# Mutating a minibinder against a YopX domain protein

The target is a YopX protein domain-containing protein from Eubacterium.

Target sequence: MFRGKSVITQEYIYGYLCVARDKKGNEQTQILVPDNFIGYNKMYVVEKDTVEEELRMRDINGKRIYEGDKIAIEIGKEGVVPVQQRRTCVGQAVMHKGCECIKVKQTNGSIYIQLHMAKKIEIIESHGDEDKWKEVNV

Starting binder sequence: MDFEDEVEKLVKEEYPDYSFEFYIVTIKSEKDHVDEGKTGLKVKDKNGEMFMFFLSKIPKLLELYEQKKPEEFIKEVIKLLKEMQ

Predicted starting complex, target first:
């Protein structure tokens, strides 16, 4: 699943990413929004540099996490570290060296913490509302 | 002039509220295995809504495409658009 910013509305569109090429070789980046009717999709032209892929992880509320989401995680092993010593980090969800990570800004750069090590993950800020783009299925 | 050019020309001339454009469309799959492109028809309707039709998924459209029947092809696409509303 991908999201990208519509060139017309500037709204983030959630769906399938495709590249369409005309006879002259011109390419257009599009997101197709699936429908229950096979053979057609609503189509949105998106800005290529805004395309963000899901990390195939969900937050504590069951929402898909995408590259660029602002997330909070809880770090610390239960049963080894007292609750008072567990820490919360806030940062950006990213793919880093093939792993789903949080990028946390520091004074002299950024650190990357793998999300599989987090006890809780919560999306704090995202692009639009993915639920708006869910198909109405029976 | 090939079938695709004739369809695009005829829509521009006789159905000016719509626009049809043919594309080769590659859907991005996970992890770098790009499928071969599919023939897609981009349709803009009278309200400015845009759709992508894949001919391989709509047997009637593929039939009319293969039979090179441009007027019937156009009418079928417009029929499908009206049925979605």
């Amino acid at each position: 699943m991908f999201r990208g910013k519509s060139v017309i509305t500037q709204e983030y569109i959630y769906g399938y990413l495709c590249v369409a090429r005309d006879k002259k070789g011109n390419e257009q980046t599009q997101i197709l929004v699936p429908d229950n009717f096979i053979g057609y999709n609503k189509m949105y032209v998106v800005e290529k540099d805004t395309v963000e892929e899901e990390l195939r992880m969900r937050d504590i509320n069951g929402k898909r996490i995408y590259e660029g989401d602002k997330i909070a995680i809880e770090i610390g092993k239960e049963g080894v570290v007292p609750v008072q010593q567990r820490r919360t980090c806030v940062g950006q969800a990213v793919m880093h060296k093939g792993c789903e990570c949080i990028k946390v800004k520091q004074t002299n750069g950024s650190i990357y913490i793998q999300l599989h090590m987090a006890k809780k993950i919560e999306i704090i800020e995202s692009h639009g509302d993915e639920d708006k783009w869910k198909e109405v299925n029976v | 002039m090939d079938f695709e050019d004739e369809v695009e020309k005829l829509v521009k001339e006789e159905y000016p509220d719509y626009s049809f454009e043919f594309y080769i469309v590659t859907i991005k799959s996970e992890k770098d295995h790009v499928d071969e492109g599919k023939t897609g028809l981009k349709v803009k309707d009278k309200n400015g809504e845009m759709f992508m039709f894949f001919l391989s998924k709509i047997p009637k459209l593929l039939e009319l495409y293969e039979q090179k029947k441009p007027e019937e092809f156009i009418k079928e696409v417009i029929k499908l658009l009206k049925e979605m509303q």

All structures here are computed, so every effect on binding is a prediction, not a measurement.

## Y23Q

Replacing tyrosine with glutamine in the binder's first strand is predicted to strengthen binding. Y23 lies against target A20, R21 and D22. Q23 keeps only the A20 contact but adds a hydrogen bond to target Q30. Elsewhere, binder K42 gains a hydrogen bond to target Q28, and binder K28 meets target F2. A flexible amide may suit this polar patch better than a broad ring. Y23Q becomes the baseline.

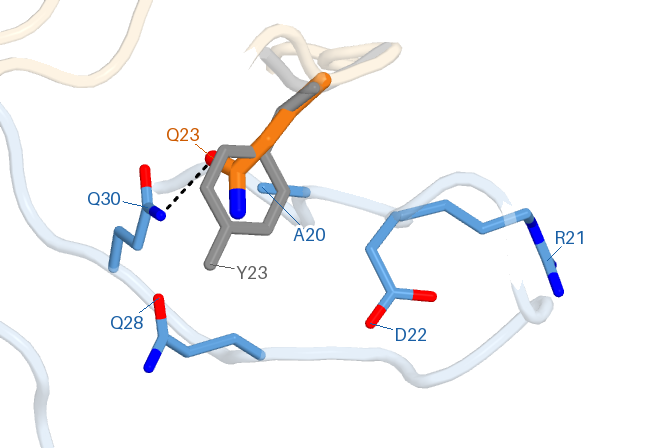
Y23Q with target A20, R21, D22, Q28 and Q30, showing the old side chain in gray, the new in orange and the target in blue. Throughout, dashed lines are the polar contacts of just the one model drawn; the discussion ignores those that don't recur across predictions.

## D2N+I58Q

These two loop mutations are expected to leave affinity about the same. Binder Q58 hydrogen-bonds to the backbone of target I38, replacing the isoleucine's contact with target G39. Binder positions 2 and 4 lose their salt bridges to target K23, while binder E8 gains one. The exchanges may simply balance, and neither mutation is kept.

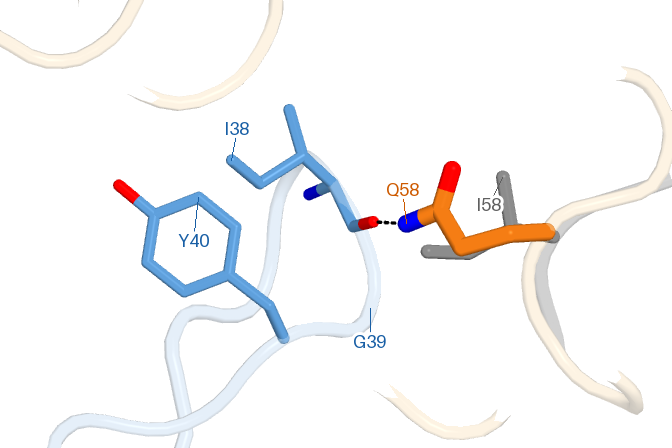
I58Q beside target I38, G39 and Y40.

## M50N

Predicted binding hardly changes with this third-strand mutation, so the baseline stands. Both methionine and asparagine rest against target M43 and form a backbone hydrogen bond with it. Strands pair through main-chain atoms, which probably explains why a shorter, polar side chain is tolerated.

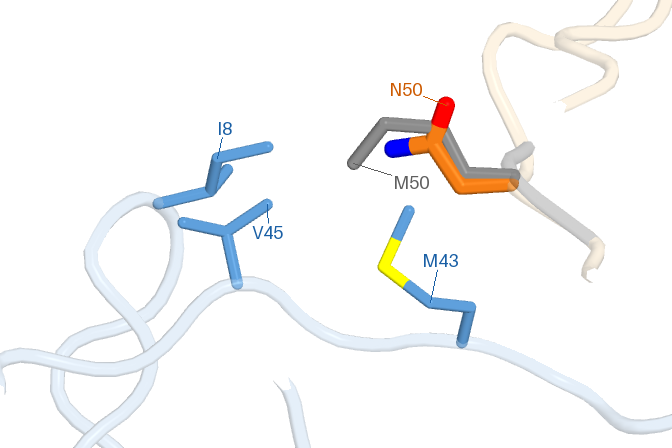
M50N with target I8, M43 and V45.

## K9L

Leucine at this first-helix position has no appreciable effect on predicted affinity. Neither it nor the original lysine makes a consistent contact with the target, so removing the charge presumably matters little to the interface. The binder keeps K9.

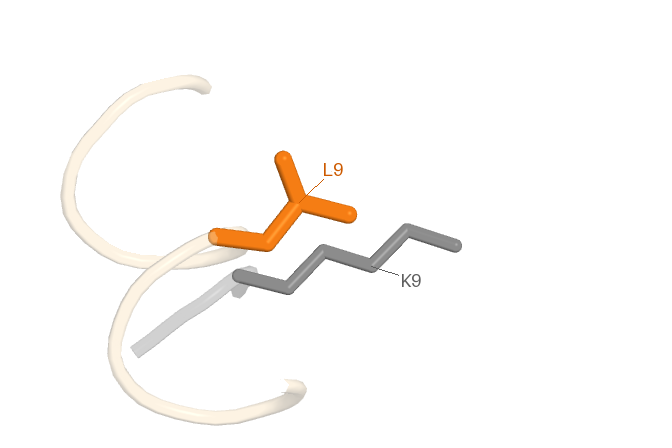
K9L, with no target residue near enough to draw.

## F51Y

Adding a hydroxyl to this third-strand ring is predicted neither to strengthen nor to weaken binding. Binder F51 lies against target Y40 and K42, whereas Y51 retains only K42. The ring's contact with Y40 appears dispensable, and the hydroxyl finds no hydrogen-bond partner on the target. The mutation is dropped.

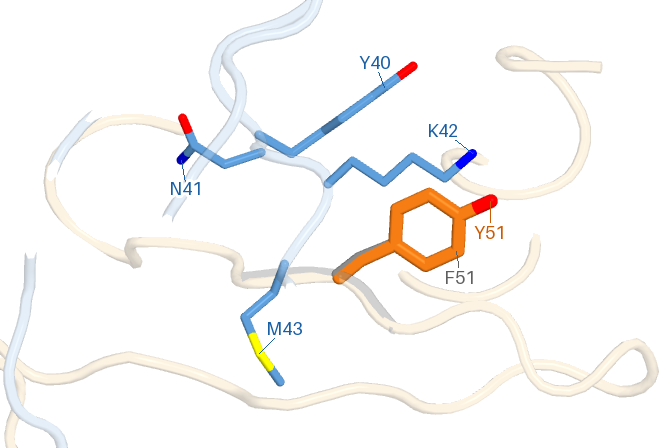
F51Y alongside target Y40, N41, K42 and M43.

## I27V

Expected affinity holds steady when this first-strand side chain loses a carbon. Isoleucine and valine both merely graze target L17 and C18, so there seems to be little packing to lose. I27 stays in the baseline.

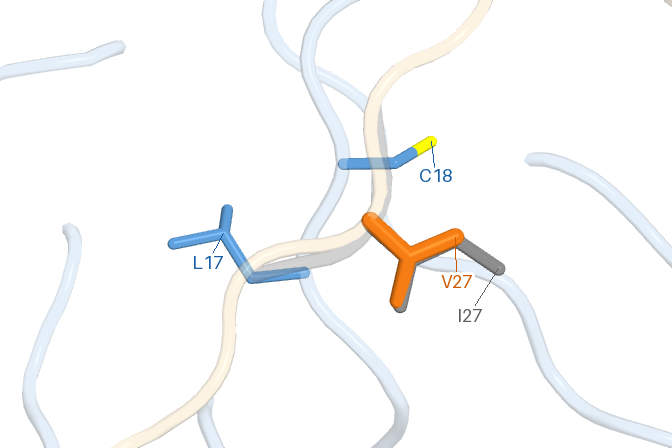
I27V near target L17 and C18.

## E30K

Reversing this charge at the end of the first strand leaves predicted binding much as it was. Binder E30 forms a salt bridge and a backbone hydrogen bond with target R56, but also sits near the like charge of target E54. K30 gives all this up and only brushes target F2 and E53. Its binder neighbor K31 gains a salt bridge to target E67 and a hydrogen bond to the backbone of target V51, possibly compensating. The variant is set aside.

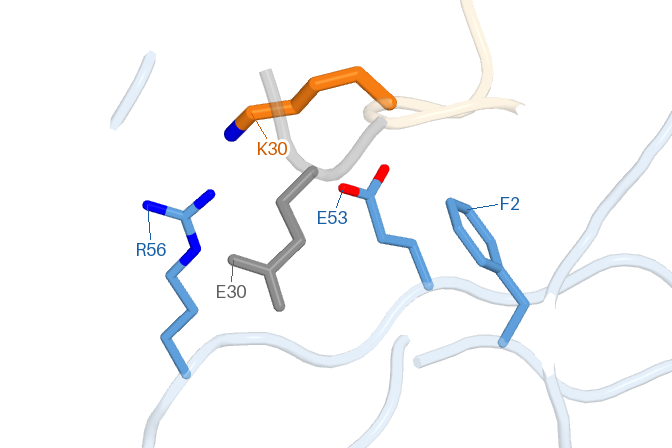
E30K with target F2, E53 and R56, the old binder superimposed on the new pose.

## D32E+F51Y

No real change in affinity is expected from this pair, and it is not carried forward. Binder loop position 32 has no stable target contact with either acidic side chain. Binder Y51 again keeps target K42 and loses target Y40, as it does when introduced alone.

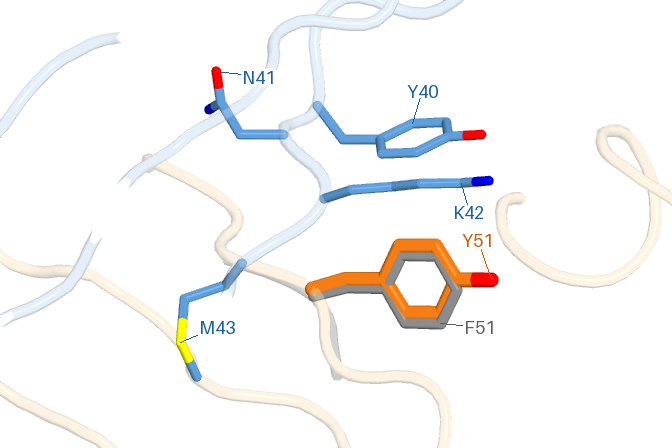
F51Y in the paired variant, with target Y40, N41, K42 and M43.

## E30K+K31H

Together, these adjacent mutations are predicted to match the baseline in binding. Binder K30 lies against target E53 and R56, replacing the salt bridge to R56 with a close approach of two positive charges. In the following loop, binder H31 hydrogen-bonds to R56, which K31 only skims. That bond might offset the repulsion, though E30K alone is also neutral. Neither mutation is retained.

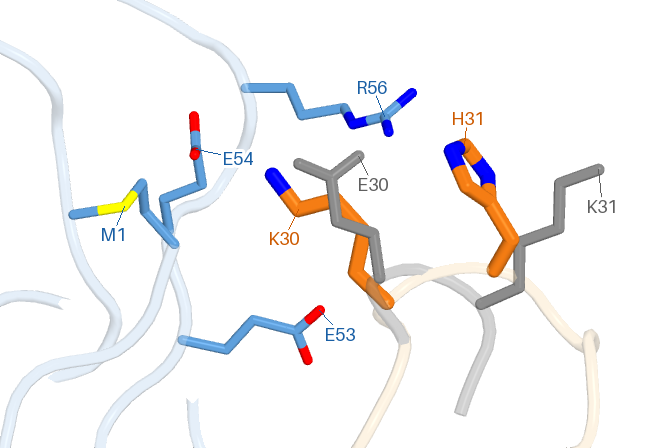
E30K+K31H with target M1, E53, E54 and R56.

## D32E+M52R

This combination is expected neither to enhance nor to reduce affinity. Binder position 32 still lacks a steady partner. In the third strand, R52 preserves methionine's packing against target L32 and M43 and its backbone pairing with target N41, and adds a hydrogen bond to target Q30. Arginine's long, flexible stem can plausibly stand in for methionine. The added bond brings no evident net gain, and binder D2 loses its salt bridge to target K23. The baseline is unchanged.

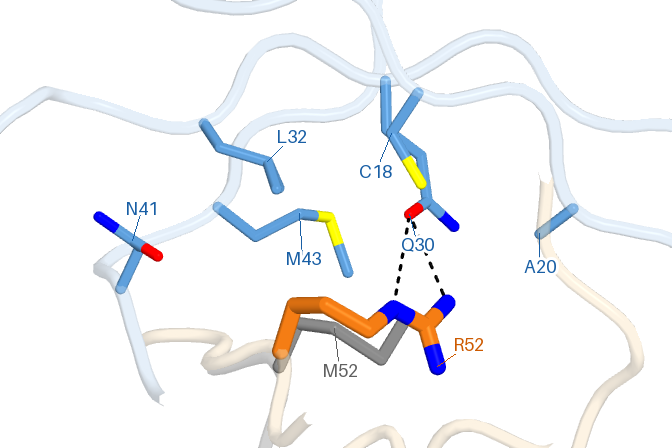
M52R among target C18, A20, Q30, L32, N41 and M43.

## E30A

Cutting binder E30 back to alanine makes little difference to predicted binding. The salt bridge to target R56 disappears, as does the proximity to acidic target E54. A30 makes only glancing contact with target F2 and E53, while binder K31 engages target V51. As with E30K, an attractive-looking salt bridge seems expendable, perhaps because it comes with nearby repulsion. E30A is not adopted.

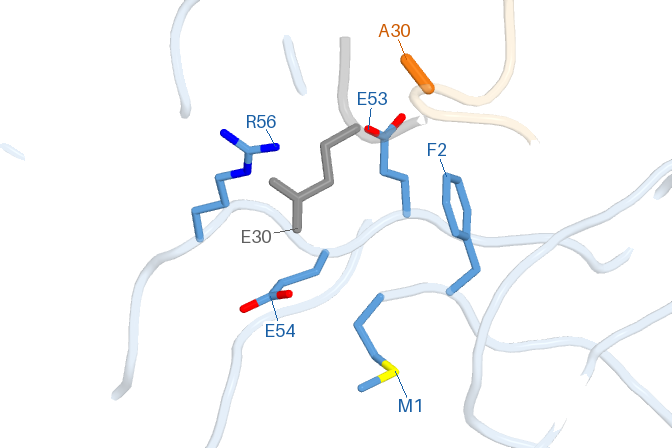
E30A with target M1, F2, E53, E54 and R56.

## K28R+E49L

Modeled affinity stays level with these two strand mutations, so neither is kept. Binder R28 maintains the backbone hydrogen bond and packing with target L17 but loses target F2. Binder L49 gives up the glutamate's salt bridge to target K42 and finds no lasting replacement. Neither lost contact appears essential.

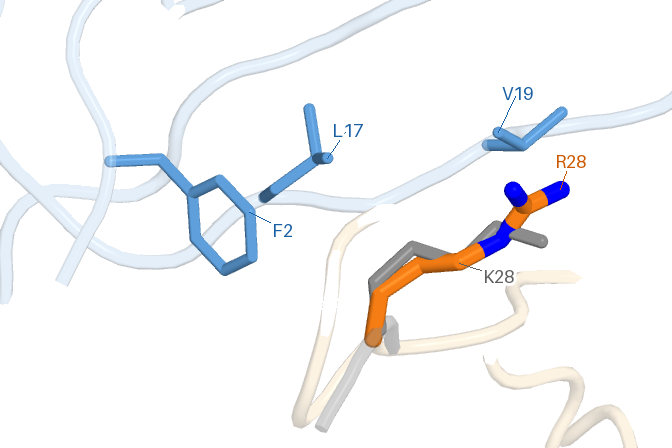
K28R beside target F2, L17 and V19.

## E21A+I27F

This first-strand pair is predicted to bind about as well as the baseline. Binder A21 removes a negative charge near target D22. Binder F27 packs against target Y16, C18 and L32, where isoleucine makes only light contact with L17 and C18. Both changes look helpful, and although binder V25 loses target A20, the contacts do not clearly explain the flat result. The pair is not carried forward.

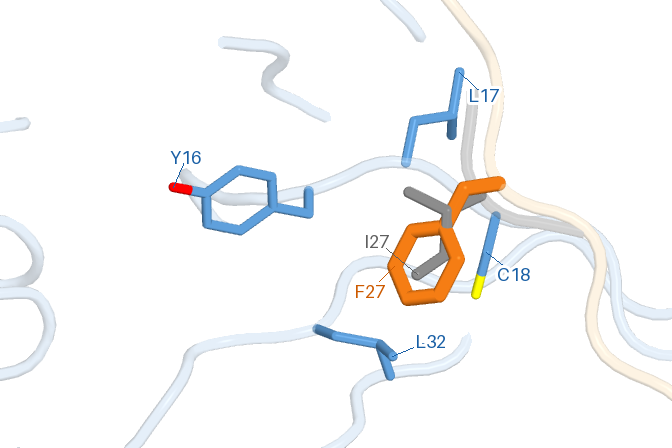
I27F with target Y16, L17, C18 and L32.

## T26S

Serine in place of this first-strand threonine leaves expected affinity essentially unaltered. Either residue forms a backbone hydrogen bond with target V19, an interaction that does not involve threonine's methyl group. The binder retains T26.

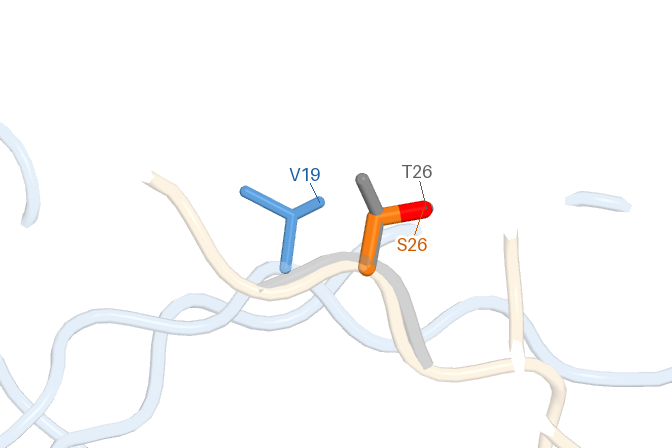
T26S next to target V19.

## E21K

This first-strand charge reversal produces no clear shift in predicted binding. Binder E21 sits near the like charge of target D22, and K21 rests against that residue without forming a salt bridge. Taken with the neutral variant containing E21A, this suggests the repulsion costs little. The baseline still carries only Y23Q.

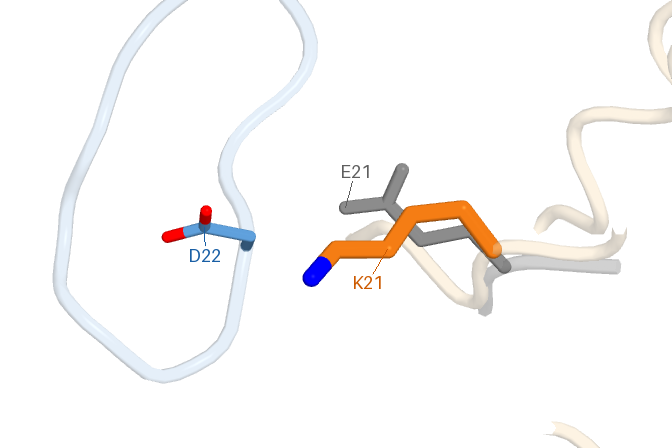
E21K next to target D22.

## E49Q+M52Y

These two third-strand mutations are predicted to weaken binding severely. In the baseline, binder E49 forms a salt bridge with target K42, while binder M52 packs against target L32 and M43 and pairs with the backbone of target N41. The variant cannot be placed reliably on the target, so its contacts are unknown.

Because the salt bridge is lost harmlessly in K28R+E49L, suspicion falls on M52Y: a rigid ring may not fit where flexible methionine and arginine do. Neither mutation is tested alone, however, so this remains an inference. Both are discarded.

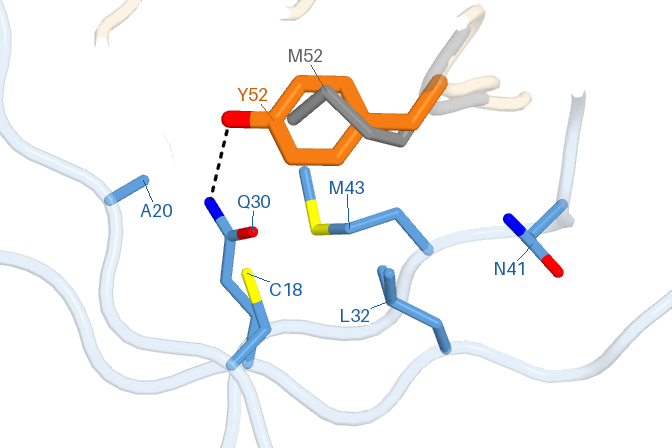
M52Y with target C18, A20, Q30, L32, N41 and M43.

## E30D+F54N

This pairing is expected to enhance affinity. Binder D30 lets go of target R56, no longer sits close to target E54, and only grazes target M1. In the third strand, N54 trades phenylalanine's packing against target L32 for a backbone hydrogen bond with target G39. Meanwhile, binder I27 settles against target C18 and L32, and binder S29 against target Y16, although binder K28 loses its packing with target L17.

One reading is that removing the ring extends the strand pairing and lets the first strand move closer. The neutral results at position 30 also hint at F54N, but no variant isolates either mutation, so the credit belongs to the pair. Both join Y23Q in the baseline.

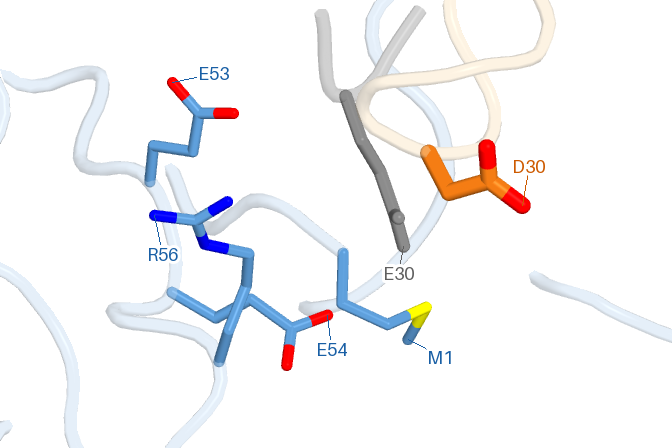
E30D with target M1, E53, E54 and R56.

## K57N

Against the new baseline, this loop mutation is predicted to leave binding about the same. Binder K57 rests on target G39, while the shorter N57 scarcely reaches target I38 and G39. Target Y40 exchanges contacts with binder I58 and L80 for contacts with binder F51 and L81, which may even out. K57 is kept.

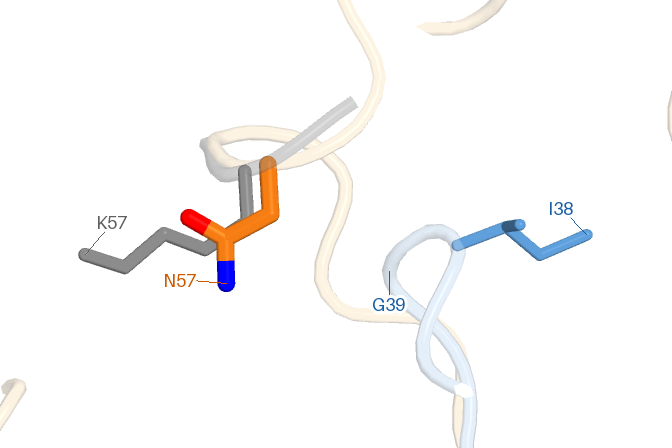
K57N near target I38 and G39.

## The final design: Y23Q+E30D+F54N

The best design overall carries Y23Q+E30D+F54N. Its interface is modeled with confidence, and together the mutations are predicted to strengthen binding greatly relative to the start.

Final binder sequence: MDFEDEVEKLVKEEYPDYSFEFQIVTIKSDKDHVDEGKTGLKVKDKNGEMFMFNLSKIPKLLELYEQKKPEEFIKEVIKLLKEMQ

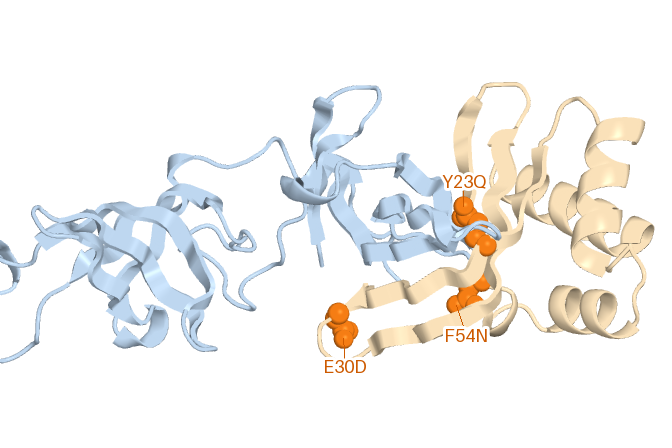
The final complex, with the target in pale blue, the binder in pale orange and the side chains changed by Y23Q+E30D+F54N as orange spheres.

## What this target wants from a binder

The predictions favor backbone pairing along two stretches of the target. Binder I24, T26 and K28 pair with target R21, V19 and L17, while binder M50, M52 and N54 pair with target M43, N41 and G39. Side chains at binder positions 26, 28 and 50 tolerate the substitutions tried, all of which preserve these bonds.

Among binder side chains, the models favor glutamine at 23 to reach target Q30, and hydrophobic residues at 25 and 27 to cover target C18, A20 and L32. Position 52 appears to need a long, flexible side chain against target L32 and M43. Asparagine at 54 is favored in combination with aspartate at 30. Around this core, binder F53, I58, L80 and M84 supply nonpolar packing for target Y40, and acidic binder E4 and D5 meet target K23.

The predictions offer little reward for adjusting charges alone at binder positions 21 and 30, or for adding bulk at 27. Above all, they argue against E49Q+M52Y, with the aromatic ring at 52 the likelier feature to avoid.